# Swapping side chains on a minibinder against toxin RelG

The target is the toxin RelG from Actinomycetes.

Target sequence: MSELPWKVELTPGARRDLGRLPENVAWAAMTFVTERLPVNPYRIGKPLNDPYAHLRSARMGHYRVLYRIDEDRGAVYVVAIRPRSDVYGIH

Starting minibinder: EEEEFKFDFNEKGPSSDPKEFRKLLDRFIDLLENPEEWTEKSLEEYLKLLNKIYRFLKRNGSAPKEVLKHFKRRIKYVKKMLKEKKQ

Structure prediction before any mutation:
Amino acid sequence: MSELPWKVELTPGARRDLGRLPENVAWAAMTFVTERLPVNPYRIGKPLNDPYAHLRSARMGHYRVLYRIDEDRGAVYVVAIRPRSDVYGIH
Amino acid sequence: EEEEFKFDFNEKGPSSDPKEFRKLLDRFIDLLENPEEWTEKSLEEYLKLLNKIYRFLKRNGSAPKEVLKHFKRRIKYVKKMLKEKKQ
């Protein structure tokens, strides 16, 4: 059975985040989500604490990429791309 | 130890063309989210977009080396795919 690459999809929230980032950060994020994230989405990031353990977080410089993995569809859904402080700014 | 993916990039670089930036970004995201079967036409459109992004990044002069390398590599792969489709 051949290995298929993980598809990458962005939620509307993630697309909105990309549009608000500085241009160089936005392109770095797109490079990260297309070239790094789909190689091994289980290794590149770690699950969040409960009750958000269905989401994972990976580091990209001073930013975090929040995503979830859908094994049934073979896809990685990018949910948010935020500065590290913004990710923890929600109580 | 946690893996750390370092990109050497200027987080607050100047915006050379906000309209072109938005257009290129939206087009790239659209192609990423529509994983249709690659045809000669869709590969040609993707290649044109990749070349525009690469030139946009080079023009800014502050694009990270890893970002430029990734787009250059992807351009090479798409050219190879196009060559295979034309046969």

All structures and binding effects described here are computed predictions, not measurements.

## The second helix and the loops

The first variant, Glu3Trp + Asp17Lys + Ile29His, ranks worse than the starting design. Binder Ile29, on the second helix, sits against target Arg15, Leu18 and Met30, while binder Glu3 forms a salt bridge with target Arg43 and binder Asp17 only grazes the target. The variant cannot be placed reliably. A polar histidine in a greasy site is a plausible cause, as is the lost salt bridge.

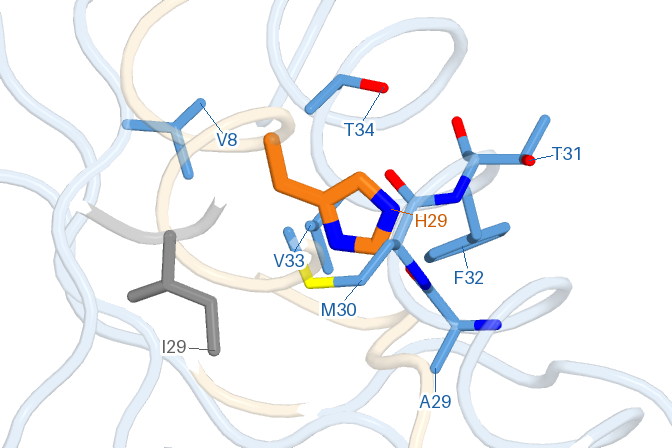
Ile29His near target Val8, Met30 and Thr34, with the old side chain gray, the new one orange and target residues blue. In every panel, a dashed line is a polar contact in that particular model; some don't hold up in repeat predictions, and the text doesn't count them.

Lys12Pro + Pro64Ser also reduces predicted binding. Neither binder loop residue has a lasting hold on the target, so contacts do not explain why the pose becomes uncertain. Adding one proline and removing another may change the shapes the loops can take.

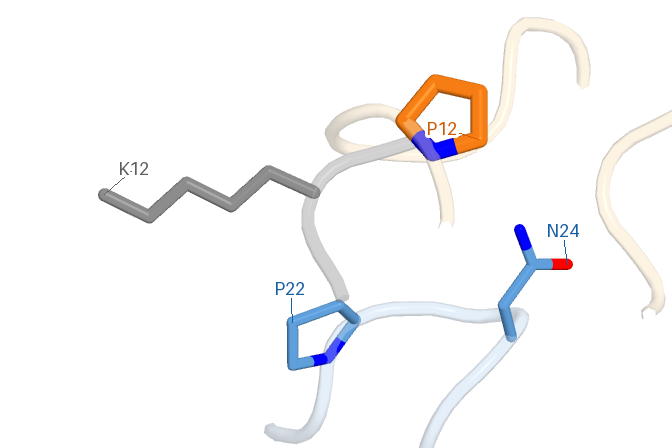
Lys12Pro near target Pro22 and Asn24.

Phe9Gly + Phe21Met is expected to hurt. Binder Phe9, on the first helix, covers target Val25 and Ala28, and binder Phe21, on the second, lies against target Glu23, Ala26 and Trp27. No dependable pose emerges, perhaps because glycine and flexible methionine cannot replace the rings' broad, rigid surfaces.

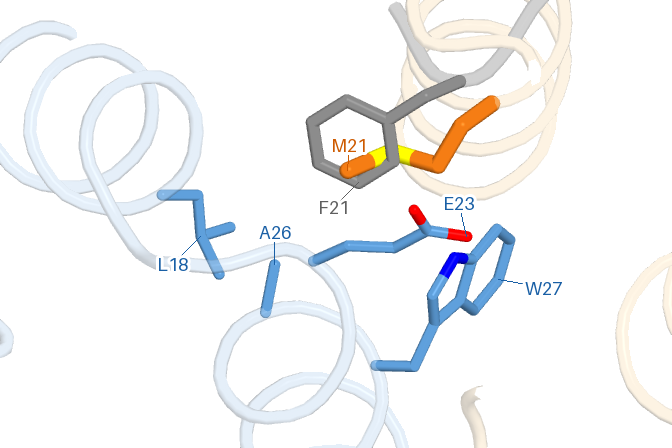
Phe21Met beside target Leu18, Glu23, Ala26 and Trp27.

With Pro14Arg + Leu32Val, predicted affinity increases, and this becomes the working design. Binder Arg14 brushes target Glu23 from its loop. On the second helix, the smaller Val32 keeps leucine's contact with target Thr34 but loses target Val8. Elsewhere, binder Phe9 reaches target Met60 and Gly61, binder Phe56 meets target Trp27, and binder Glu3 loses its salt bridge. The gain may reflect a subtle reseating, for which neither swap can be credited alone.

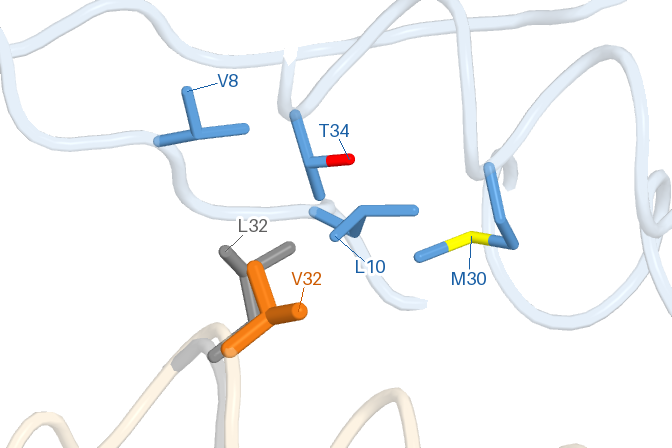
Leu32Val among target Val8, Leu10, Met30 and Thr34.

## The N-terminus and the surface around target Trp27

Glu3Met + Glu4Lys + Asn10Thr leaves predicted binding essentially unchanged and is not kept. Binder positions 3 and 4 make little or no contact before or after. Binder Asn10 has a backbone hydrogen bond with target Asn24, which threonine only skims, so that bond looks dispensable.

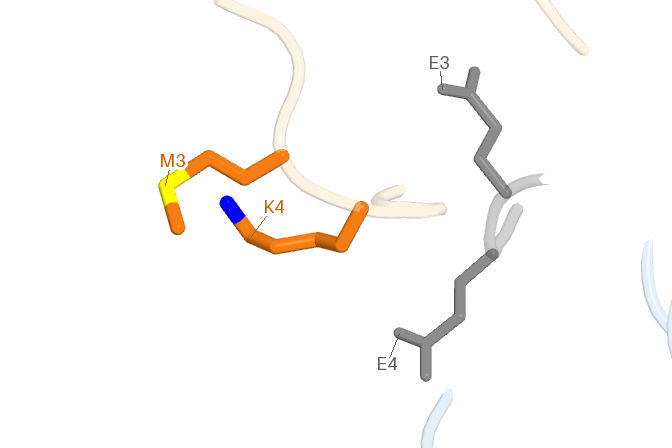
Glu3Met and Glu4Lys, with no target residue close enough to draw.

Asp30His + Leu57Gln ranks about level, so the working design stays. Histidine gives up binder Asp30's salt bridge to target Arg15, possibly tolerable because binder Asp26 and Glu33 also pair with that arginine. On the third helix, glutamine lies against target Trp27 as leucine did, presumably using its methylene groups.

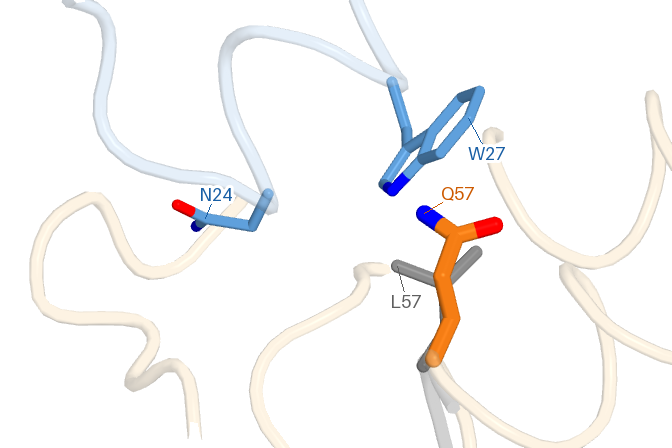
Leu57Gln beside target Asn24 and Trp27.

Phe21Met + Leu25Phe is expected to be a much weaker binder. These residues sit a turn apart on the binder's second helix and both touch target Trp27, with Leu25 also reaching target Leu18. The variant finds no convincing placement. Although both swaps stay hydrophobic, they move the bulky ring along the helix, suggesting that shape matters here.

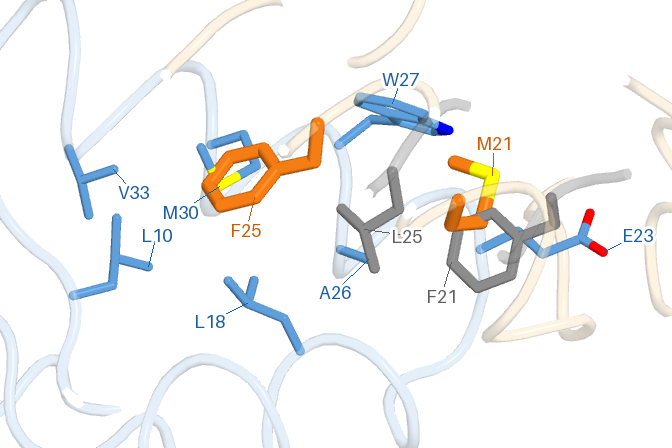
Leu25Phe and Phe21Met near target Leu18, Glu23, Ala26, Trp27 and Met30.

## The flanks at target Glu35 and Arg15

Glu2Ser + Arg74Ile makes little difference to predicted binding and is set aside. Binder Glu2 had only a glancing contact with target Arg43. Isoleucine removes the salt bridge from binder Arg74, on the fourth helix, to target Glu35, but neighboring Arg73 takes it over, which may explain the tolerance.

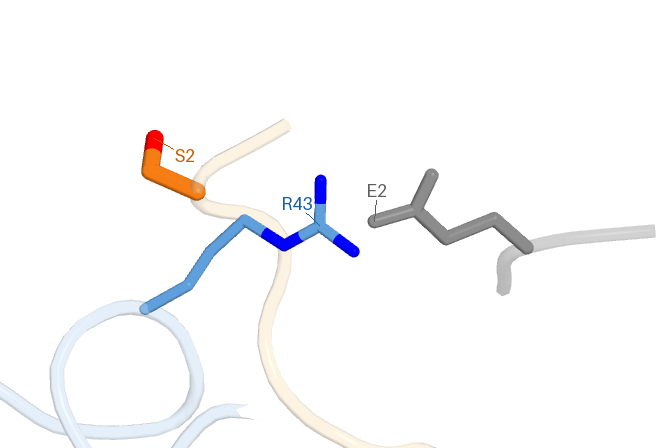
Glu2Ser near target Arg43.

Predicted affinity decreases sharply with Asn10Leu + Ile29Leu, and the pose becomes unreliable. Binder Asn10 had bonded with target Asn24, and binder Ile29 had fitted against target Arg15, Leu18 and Met30. Since threonine was tolerated at position 10, suspicion leans toward the changed branching at 29, though leucine at 10 could also be responsible.

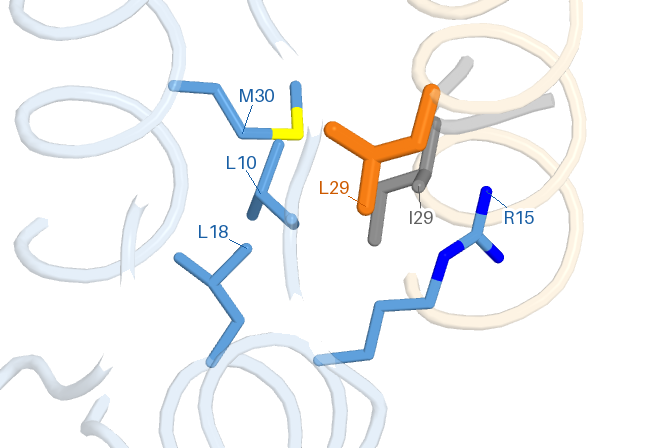
Ile29Leu among target Leu10, Arg15, Leu18 and Met30.

Glu33Thr + Arg74Tyr ranks much the same as the working design and is not adopted. Binder Glu33, ending the second helix, hydrogen-bonds to the backbone of target Leu10 and pairs with target Arg15; threonine simply rests against target Glu9. Tyr74 makes no lasting contact, but binder Arg73 again picks up target Glu35, and binder His70 hydrogen-bonds to target Thr34 and Glu35, perhaps offsetting the losses.

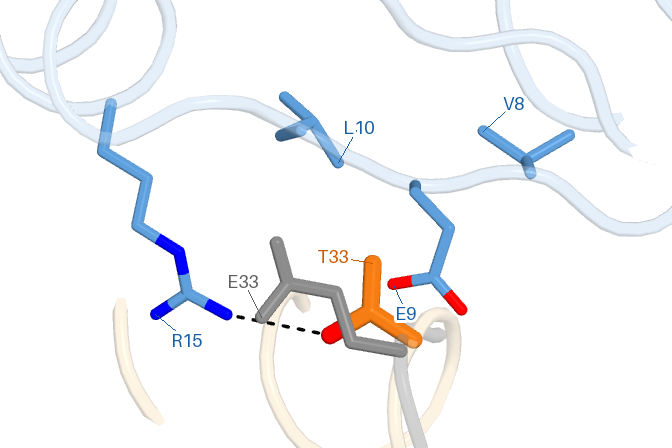
Glu33Thr beside target Val8, Glu9, Leu10 and Arg15.

Phe5Trp + Glu33Asn improves predicted binding and is carried forward. On the binder's first helix, tryptophan keeps phenylalanine's contacts with target Phe32 and Arg36 and adds Thr31. Binder Asn33 gives up the salt bridge to target Arg15 but retains the hydrogen bond to the target's Leu10 backbone and touches its Glu9. Binder Ile29 and Val32 now also reach target Leu10. The shorter, neutral amide may let the helix settle closer to this strand without putting a negative charge beside target Glu9.

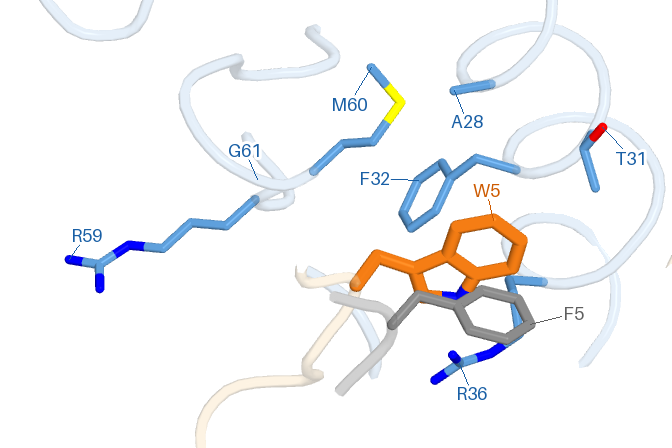
Phe5Trp near target Thr31, Phe32, Arg36 and Met60.

Glu3Ala + Asp26Glu + Ile29Lys ranks far worse. Binder position 3 is marginal either way, and Glu26 keeps the salt bridge to target Arg15 but not Asp26's backbone hydrogen bond. Binder Lys29 pairs with target Glu9 and still touches target Leu10, yet abandons target Arg15, Leu18 and Met30. Binder Asp30 and Val32 also lose their partners, Arg15 and Leu10. An exposed salt bridge is probably poor compensation for lost hydrophobic packing.

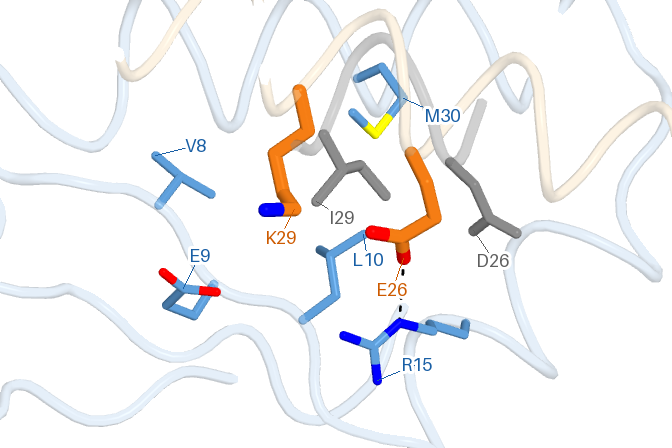
Ile29Lys and Asp26Glu near target Glu9, Leu10, Arg15 and Met30.

## The face of the target helix and its surroundings

Leu50Phe + Glu66Tyr is expected to help and becomes the working design. Binder position 50, on the third helix, stays clear of the target with either side chain. On the fourth helix, Glu66 had no regular partner, whereas tyrosine lies across target Ala28 and Thr31, small residues that leave room for a ring. Binder Arg22 also gains a hydrogen bond to the backbone of target Gly19. Tyrosine is the likelier contributor, though Phe50 could act through the binder's own fold.

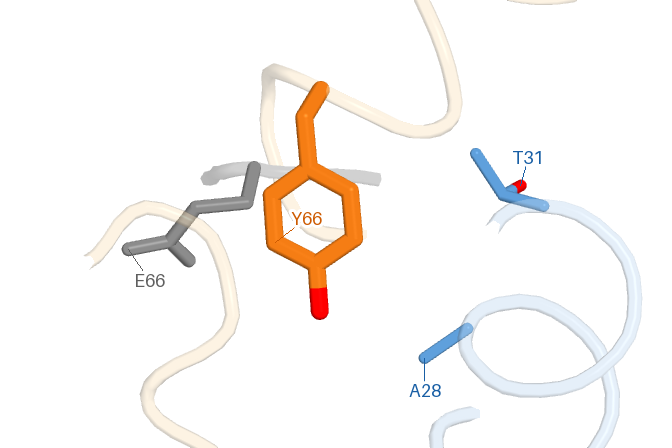
Glu66Tyr beside target Ala28 and Thr31.

Leu24Lys + Phe28Gln greatly reduces predicted binding. On the binder's second helix, Leu24 touches target Trp27 and Phe28 touches target Met30, and the variant has no trustworthy pose. Charged and polar replacements would be costly to bury against these hydrophobic side chains and might also unsettle the binder's core.

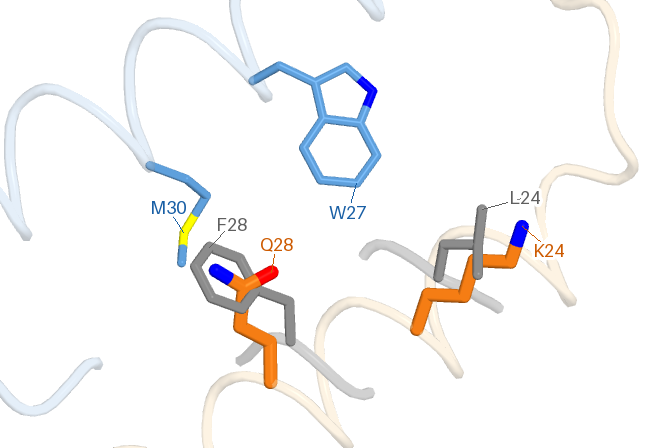
Phe28Gln and Leu24Lys beside target Trp27 and Met30.

Trp5Phe + Gly13Lys + Asn34Ala is expected to be a stronger binder and is kept. The contacts do not explain this: the restored Phe5 lacks tryptophan's contacts with target Phe32 and Arg36, loop positions 13 and 34 stay off the target, and binder Arg22 lets go of target Gly19. The result does suggest that tryptophan at position 5 is unnecessary.

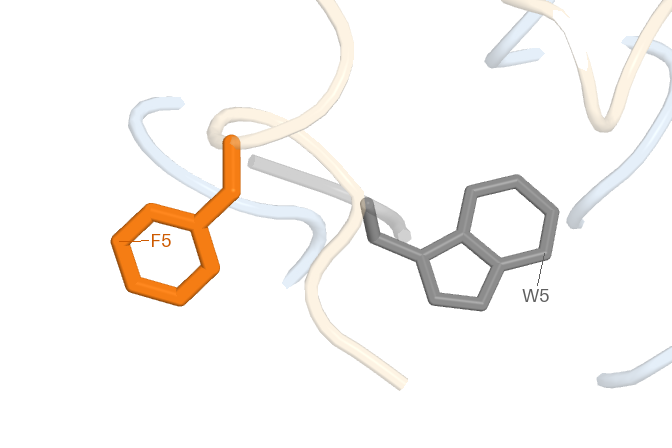
Trp5Phe, with no target residue near enough to show.

Asp26Glu + Ile29Leu is expected to hurt badly. Binder Glu26 preserves the salt bridge to target Arg15, and binder Leu29 still touches target Leu10, Arg15 and Leu18, but no longer Met30. Binder Val32, Asn33 and Pro64 lose packing against target Leu10, Glu9 and Asn24, respectively. Either conservative swap could be nudging the second helix out of its close fit.

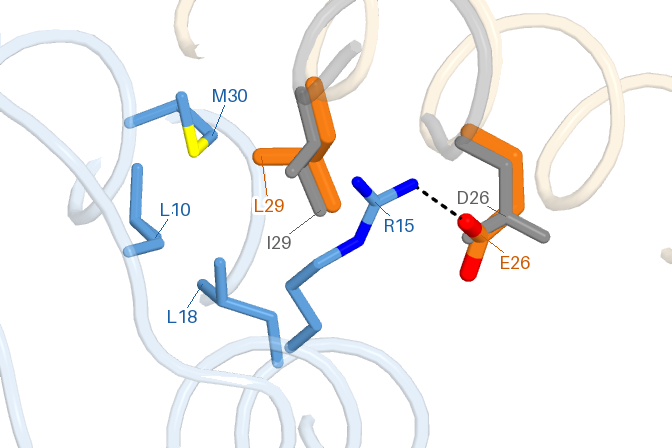
Ile29Leu and Asp26Glu among target Leu10, Arg15, Leu18 and Met30.

## What RelG wants from a binder

The best design overall carries Gly13Lys + Pro14Arg + Leu32Val + Glu33Asn + Asn34Ala + Leu50Phe + Glu66Tyr. It ranks far better than the start, and its interface is predicted with confidence.

Final sequence: EEEEFKFDFNEKKRSSDPKEFRKLLDRFIDLVNAPEEWTEKSLEEYLKLFNKIYRFLKRNGSAPKYVLKHFKRRIKYVKKMLKEKKQ

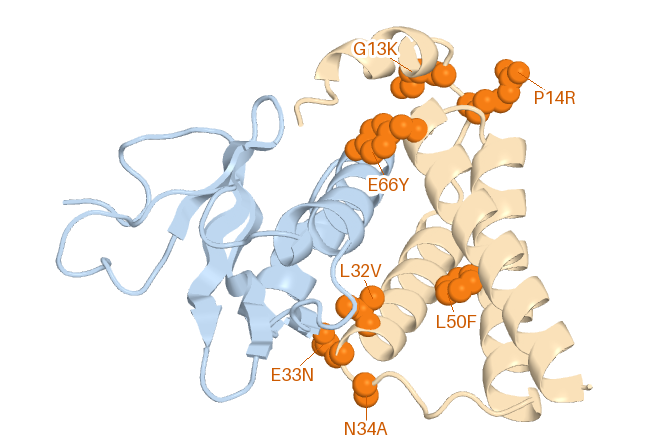
The whole final complex, with the target pale blue, the binder pale orange and side chains that differ from the start as orange spheres.

The predictions favor a closely fitted hydrophobic surface around target Trp27, Met30, Leu18 and Leu10. The binder's second helix supplies much of it through Phe21, Leu24, Leu25, Phe28, Ile29 and Val32, while its Ile53, Leu57, Val67 and Phe71 further enclose the tryptophan. Every variant that replaced Ile29 or Phe21 ranks worse, although neither was swapped alone.

Around this center, the favored binder has a neutral amide at 33 bonding to the target's Leu10 backbone, an aromatic ring at 66 over target Ala28 and Thr31, and aspartate at 26 facing target Arg15. The salt bridges from binder positions 30 and 74 appear replaceable, as do the N-terminal glutamates.

The predictions argue against putting charged or polar side chains at binder positions 24, 28 and 29, trading hydrophobic packing for a salt bridge, or assuming that a similar side chain will fit the second helix equally well.